# Reshaping a minibinder for a DinB-like protein

The target is a DinB-like domain-containing protein from Exiguobacterium, and the starting design is a helical minibinder of 87 residues with no reliably predicted position on it. All structures and binding effects here are computed, and none has been checked by experiment.

Target sequence: MMDNLFAFYLQELNHYRPDELIHHLDHDTWSISQMYDHLIMVSHEYLDEVEACQFAPVTESGKSPFGEQLFAAGAFPATPIRLPDAMNAPPDETDQVERLRSRWRQLMDRHATLATIAQSTASDQKTRHGGIGWLNAAEWYALVSYHLAHHQHQKRRLDAALANRT

Starting binder: SSRRKRRLVNRILFKFLRFLKWVFGDYRDNPDAFPINAEELADLIEALVDGPNEETIQKVKNYFSGLPPDIVELIVPILIEIIKELQ

Predicted structure:
């Protein structure tokens, strides 16, 4: 399942022309390449926390009530919220698919390498997520997959917008 | 004191918006996405700072009524905790 989702996003890069990678439906909508940059950057941030847990102190502190619900569901909420413009710096953009493919393969390699660390790091060594609470290495690692799955609906919308373009 | 309250309200607002960003992400490409208006939310926060009570809490819940009720019941207490933390 996990490998299928990474492979899915990688395979999808075969289908975009350079102008499609940087196309914006409107001023407030990300391009495909910006969505990929966001996925890559956030995934690496979560994997950084997986590594950080190895050196984190033991704590009895746990997930927030929201974090408990998120992990019980195994998914980020599907509820669509649009934040004020001032809260967002846009993700980086590129019309060069090979840059995204290279970065995606690097992410896949890192994710595979850290699987053992995520499993073996003590479950009471934790770092803090501001909204989800204190997470151990396995929990941070799981967020990568939850986040990739979460953005599939965004990708479907962007793809539909590209298909309607004439 | 009015200037101090405005600074407090802005700190609360940005901390809560950061929480929303981390948990929900940003659905800019979704026309059905619930749009957060920073000025309206700041006014609601100011009312809560002046007095967290049944009326002011209900006004916040009403603002978010376009969201699923179970989501509203999850995020409103987090806003209250942020207010308590920063006061």
């Amino acid at each position: 399942m996990m490998d299928n989702l990474f492979a899915f996003y990688l395979q999808e890069l075969n289908h975009y022309r350079p102008d499609e990678l940087i196309h914006h439906l409107d001023h407030d909508t990300w391009s495909i390449s910006q969505m990929y940059d966001h996925l890559i950057m956030v995934s690496h941030e979560y994997l950084d926390e997986v590594e950080a847990c190895q050196f984190a102190p033991v704590t009895e502190s746990g997930k927030s009530p929201f974090g408990e619900q998120l992990f019980a569901a195994g998914a980020f909420p599907a509820t669509p919220i649009r934040l004020p413009d001032a809260m967002n710096a846009p993700p980086d953009e590129t019309d060069q698919v090979e840059r995204l493919r290279s970065r995606w393969r690097q992410l896949m390699d890192r994710h595979a390498t850290l699987a053992t660390i995520a499993q073996s790091t003590a479950s009471d060594q934790k770092t803090r997520h501001g909204g989800i609470g204190w997470l151990n290495a396995a929990e941070w690692y799981a967020l990568v997959s939850y986040h990739l799955a979460h953005h599939q609906h965004q990708k479907r919308r962007l793809d539909a917008a590209l298909a309607n373009r004439t | 004191s009015s200037r101090r309250k405005r600074r407090l309200v802005n700190r609360i607002l940005f901390k809560f918006l950061r929480f929303l960003k981390w948990v929900f992400g940003d659905y800019r490409d979704n026309p059905d996405a619930f749009p957060i208006n920073a000025e309206e939310l700041a006014d609601l926060i100011e009312a809560l700072v002046d007095g967290p009570n049944e009326e002011t809490i209900q006004k916040v819940k009403n603002y978010f009524s376009g969201l699923p009720p179970d989501i509203v019941e999850l995020i409103v207490p987090i806003l209250i905790e942020i207010i308590k933390e920063l006061q």

Every substitution is on the binder. Each mutant is built from and compared with the current lead, the best design so far.

1. Ile71Leu changes a residue in helix 4 whose partners are unknown in the unsettled starting design. Once it is introduced, the predicted interaction strengthens, and this mutant becomes the current lead. The binder now has a defined position, with Leu71 against target Phe66 and Thr79. Leucine branches farther from the backbone than isoleucine, which may suit both this surface and the helix.

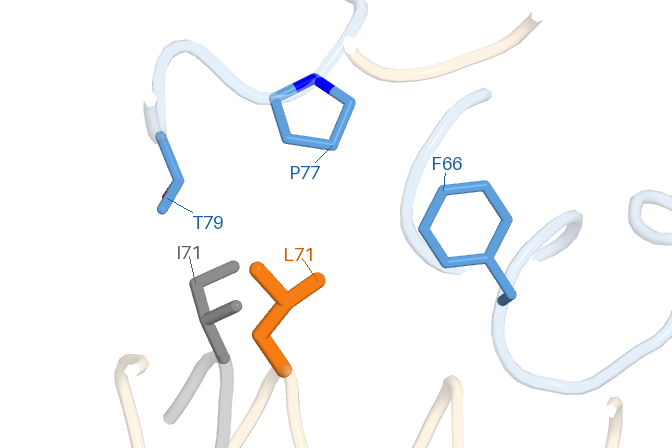
Ile71Leu beside target Phe66, Pro77 and Thr79, with the old side chain gray, the new one orange and target residues blue. Only one of the repeated predictions is pictured each time, with dashes for its possible hydrogen bonds; the discussion ignores those that don't recur across predictions.

2. Pro68Tyr replaces a loop proline that rests on target Thr79. Predicted binding is sharply down, and the binder's placement becomes uncertain again. Proline's small, rigid ring may shape the loop in a way tyrosine cannot.

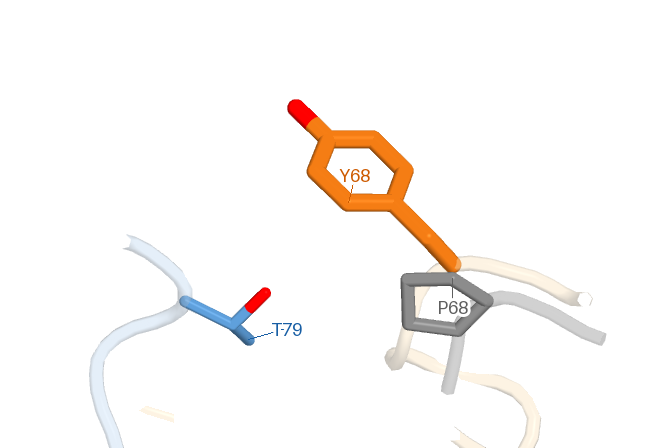
Pro68Tyr with target Thr79.

3. Ile78Val shortens a helix 4 side chain lying against target Phe66 and Gly131. With it in place, the binder is predicted to roughly match the current lead, which stays. Val78 only grazes those partners, while binder Trp22 picks up target Phe76 and binder Asp26 loses a hydrogen bond to target Asn88. A slightly smaller hydrophobic residue seems tolerable here.

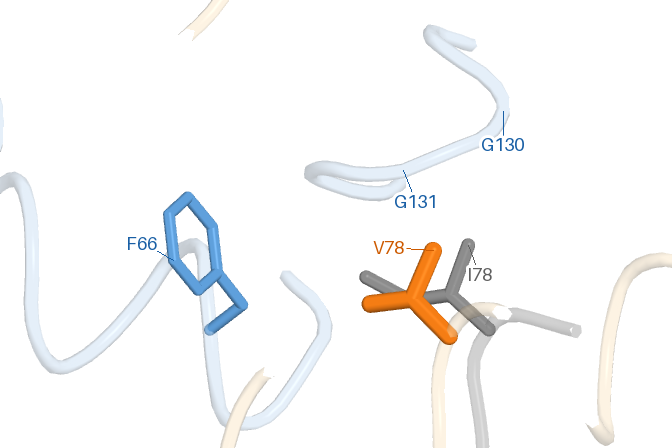
Ile78Val near target Phe66, Gly130 and Gly131.

4. Tyr27Asp, Arg28Gln, Asn62Glu and Leu71Ile come together. Binder Tyr27 touches target Pro80 and pairs backbones with target Ile81, while binder Arg28 contacts target Asp28 and Leu83 and forms a salt bridge with target Asp85. Binder Asn62 has no steady partner, and Leu71 meets target Phe66 and Thr79. This mutant's modeled engagement fades, and it is dropped. Asp27 adds a hydrogen bond to target His153, but Gln28 lacks the salt bridge and Ile71 only brushes target Thr79. Undoing the first substitution plausibly contributes, though the effects cannot be separated.

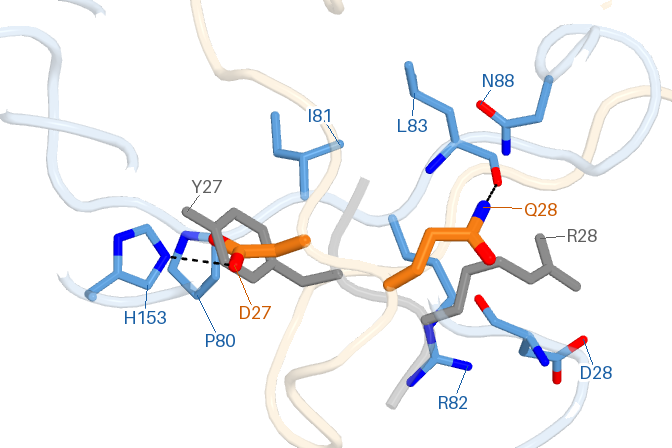
Arg28Gln and Tyr27Asp among target Asp28, Pro80, Ile81, Arg82, Leu83, Asn88 and His153.

5. Phe14Tyr adds a hydroxyl to a helix 1 ring that leans on target Met87. The predicted interaction persists much as before, so the lead keeps Phe14. Tyr14 holds the same contact, suggesting that either aromatic ring suits the methionine.

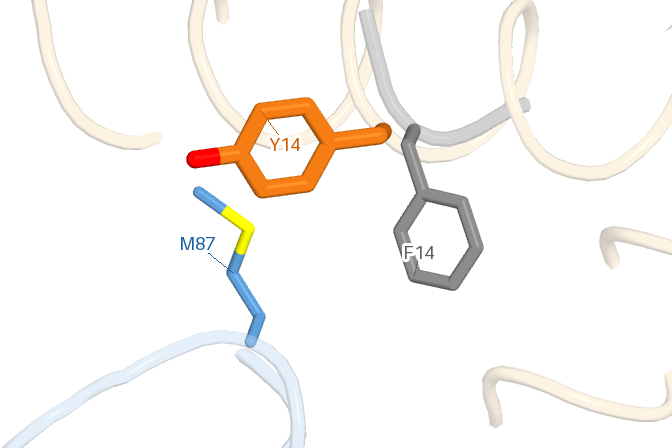
Phe14Tyr with target Met87.

6. Arg3Glu and Pro52Val, at positions without steady target contacts, join Phe14Tyr and Ile78Val, where the old residues meet target Met87 and target Phe66 and Gly131, respectively. Computed binding is about flat, and none is kept. Glu3 and Val52 stay out of the interface, Tyr14 retains its partner, and Val78 again makes only light contact. Even a charge reversal seems to matter little at this site outside the interface.

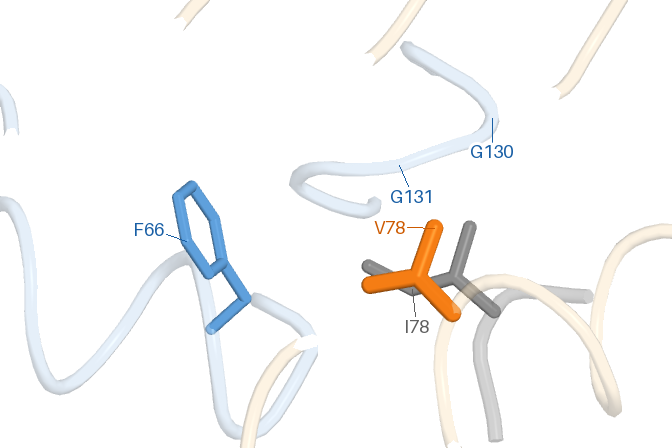
Ile78Val, one of this mutant's substitutions, with target Phe66, Gly130 and Gly131.

7. Trp22Ser, Tyr27Asp, Asn30Ser and Phe34Val alter helix 1 and the following loop. Binder Trp22 lies against target Tyr46 and His129, binder Tyr27 and Asn30 touch target Pro80, and binder Phe34 makes backbone hydrogen bonds with target Pro80 and Arg82. With all four in place, the mutant is predicted to outbind the current lead by a wide margin, and it takes over. Asp27 forms a salt bridge with target Arg157, which Ser30 also touches. Ser22 barely reaches the target, Val34 keeps the backbone bonds, and binder Val23, Ala33 and Ile36 gain target Phe76, Arg82 and Ile81, respectively. Less bulk and a complementary charge may seat the loop better, but no single substitution can take the credit.

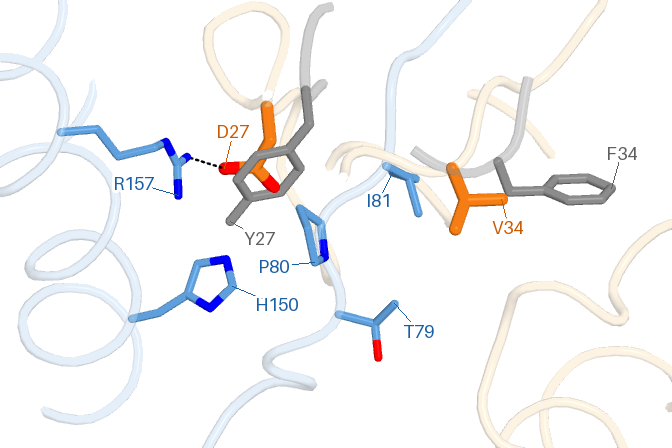
Tyr27Asp and Phe34Val with target Thr79, Pro80, Ile81, His150 and Arg157.

8. Ser30Thr, Ala38Met, Leu67Ile and Leu74Arg come next. The first three replace residues touching target Arg157, Pro84 and Thr79, respectively, while binder Leu74 covers target Pro65, Phe66 and Gln69. Predicted engagement fades steeply, and the set is dropped. Thr30 and Met38 add contacts, Ile67 loosens, and Arg74 hydrogen-bonds to target Gln69 but leaves Pro65. Binder Phe19 also loses target Phe66. A charge beside that hydrophobic patch is one possible cause, though it is not tested alone.

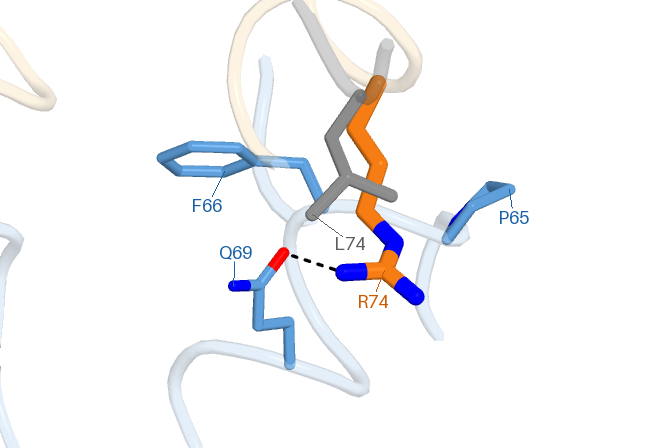
Leu74Arg with target Pro65, Phe66 and Gln69.

9. Leu71Ile, now by itself, changes a residue that currently sits against target Phe66 and Pro77. Once it is introduced, the modeled interaction weakens greatly, so leucine stays. Ile71 merely skims target Phe66 and Gln69, binder Phe19 loses target Phe66, and binder Val23 trades target Phe76 and Ile132 for Pro77. As in the first mutant, side-chain shape appears to matter even at equal size.

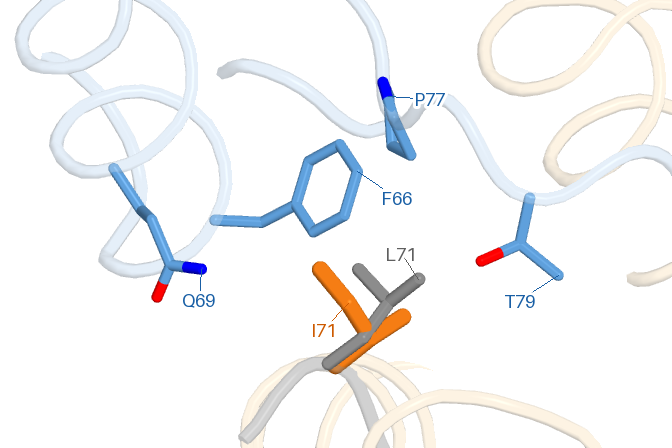
Leu71Ile among target Phe66, Gln69, Pro77 and Thr79.

10. Ser30Asn restores the original residue where serine touches target Arg157. Predicted binding is essentially level, and the lead keeps serine. Asn30 reaches both target Pro80 and Arg157. This suggests that Asn30Ser is not the main source of the seventh mutant's gain.

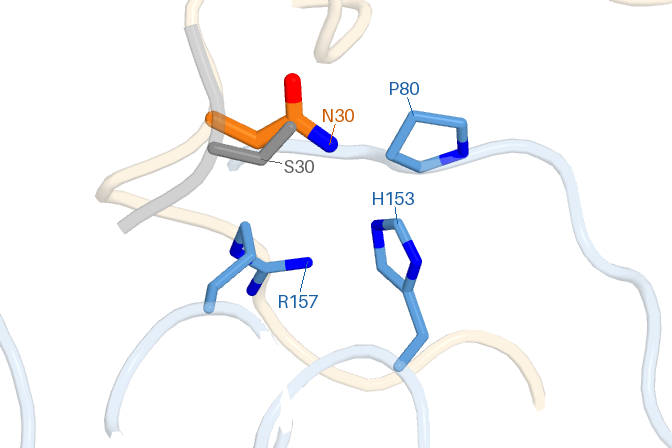
Ser30Asn near target Pro80, His153 and Arg157.

11. Ile78Thr revisits the isoleucine on target Phe66 and Gly131. With it in place, the binder is predicted to fall far short of the current lead. Thr78 has no lasting target contact, and binder Asp26 and Asp27 lose hydrogen bonds to the target backbone. Threonine is about the size of the tolerated valine, so its polarity is the likely problem.

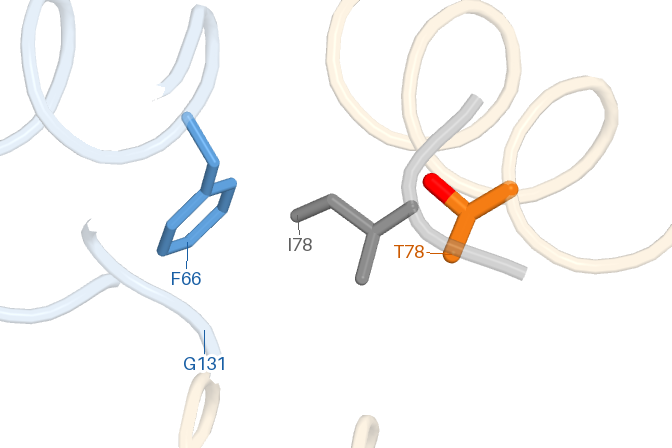
Ile78Thr with target Phe66 and Gly131.

12. Pro68Lys puts a long, charged side chain in place of the proline on target Thr79. This mutant's computed engagement drops heavily. Lys68 finds no steady partner, and binder Ile36 loses target Ile81. Two very different replacements have now fared badly, pointing to a role for proline's own geometry.

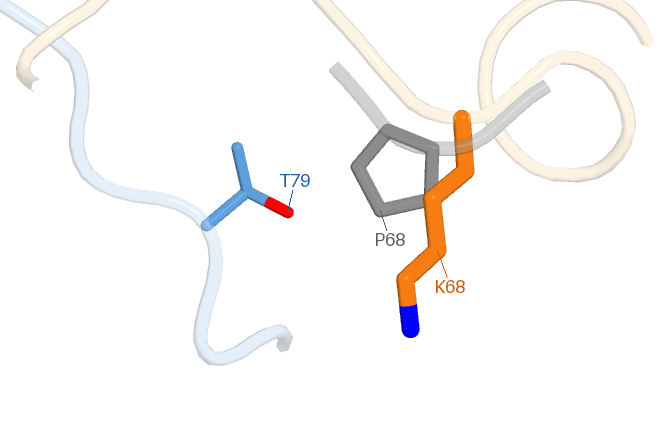
Pro68Lys with target Thr79.

13. Leu17Lys changes a helix 1 residue nestled against target Pro84 and Met87. Once it is made, the predicted interaction weakens markedly, and leucine is retained. Lys17 touches the same pair, but binder Lys21 loses its hydrogen bond to the backbone of target Met87. Holding a charge against nonpolar side chains is probably costly even when contact survives.

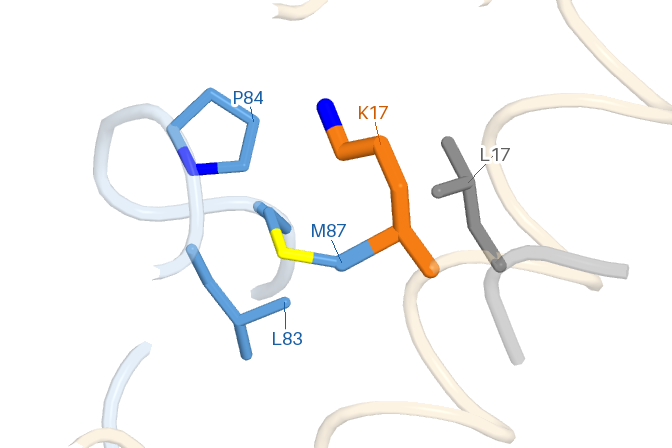
Leu17Lys beside target Leu83, Pro84 and Met87.

14. Phe24Arg replaces a helix 1 residue that contacts target Pro77 and Ile81 and whose backbone hydrogen-bonds to target His150. Predicted binding is far down against the current lead, and the mutant has no dependable placement. Its contacts cannot be read, but arginine is likely a poor substitute for an aromatic ring in this hydrophobic spot.

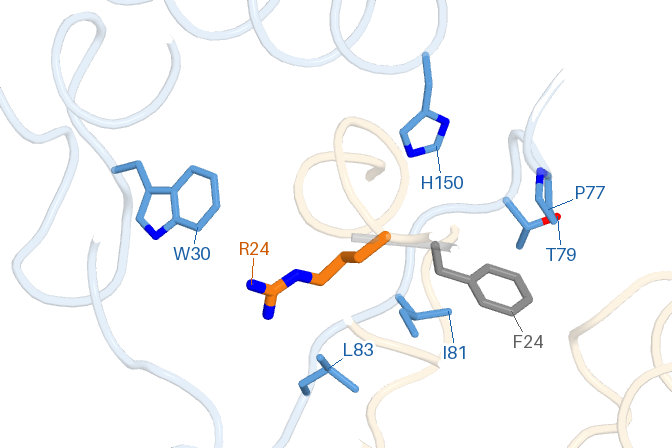
Phe24Arg laid onto the earlier design's pose, with target Trp30, Pro77, Thr79, Ile81, Leu83 and His150.

15. Phe64Leu changes a helix 3 residue with no consistent target contact. With it in place, the binder is predicted to outbind the current lead, and it is kept. Leu64 has no steady partner either, so the contacts do not explain the gain. A change in the binder's own packing is one possibility.

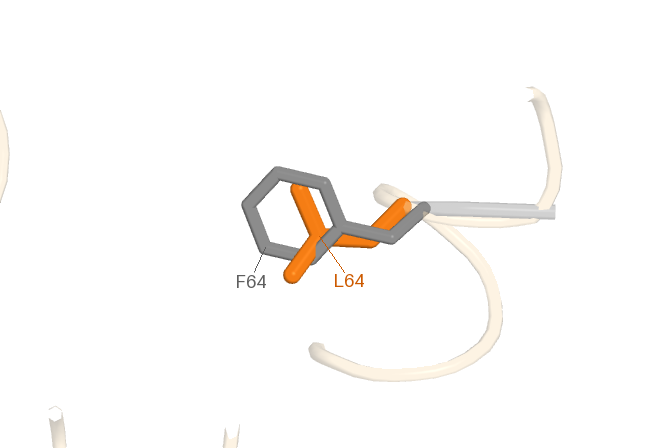
Phe64Leu, with no target residue close enough to be drawn.

The best design overall is this last mutant, carrying Trp22Ser, Tyr27Asp, Asn30Ser, Phe34Val, Phe64Leu and Ile71Leu. It is predicted to bind far better than the start, through a confidently modeled interface.

Final binder: SSRRKRRLVNRILFKFLRFLKSVFGDDRDSPDAVPINAEELADLIEALVDGPNEETIQKVKNYLSGLPPDLVELIVPILIEIIKELQ

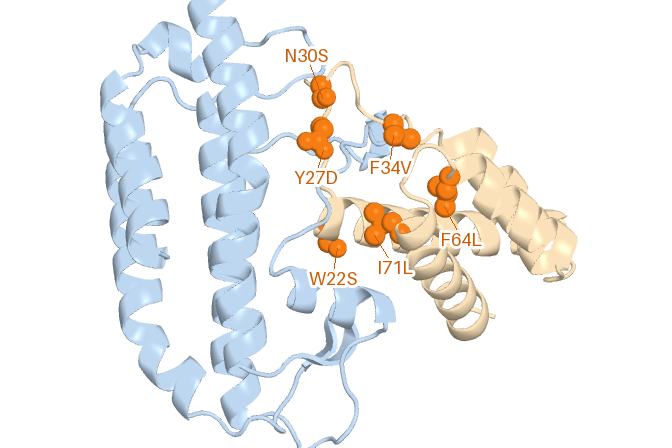
The final complex, with the target pale blue, the binder pale orange and side chains that differ from the start as orange spheres.

The predictions favor a binder that surrounds target Phe66 with hydrophobic side chains, here Phe19, Val23, Leu71, Leu74, Ile75 and Ile78. Binder position 71 prefers leucine to isoleucine, while position 78 accepts isoleucine or valine. They also favor binder Phe24 on target Pro77 and Ile81, binder Leu17 on target Pro84 and Met87, and binder Pro68 on target Thr79. Phenylalanine or tyrosine serves at binder position 14, and leucine beats phenylalanine at 64.

In the favored design, binder Asp27, Val34 and Ile36 pair backbones with target Pro80 through Arg82. Charges complement each other nearby, with binder Asp27 and Asp29 facing target Arg157 and binder Arg28 facing target Asp85, although none of these salt bridges is tested alone. On the binder, the predictions argue against a positive charge at 17 or 24, polar threonine at 78, isoleucine at 71, and giving up the proline at 68.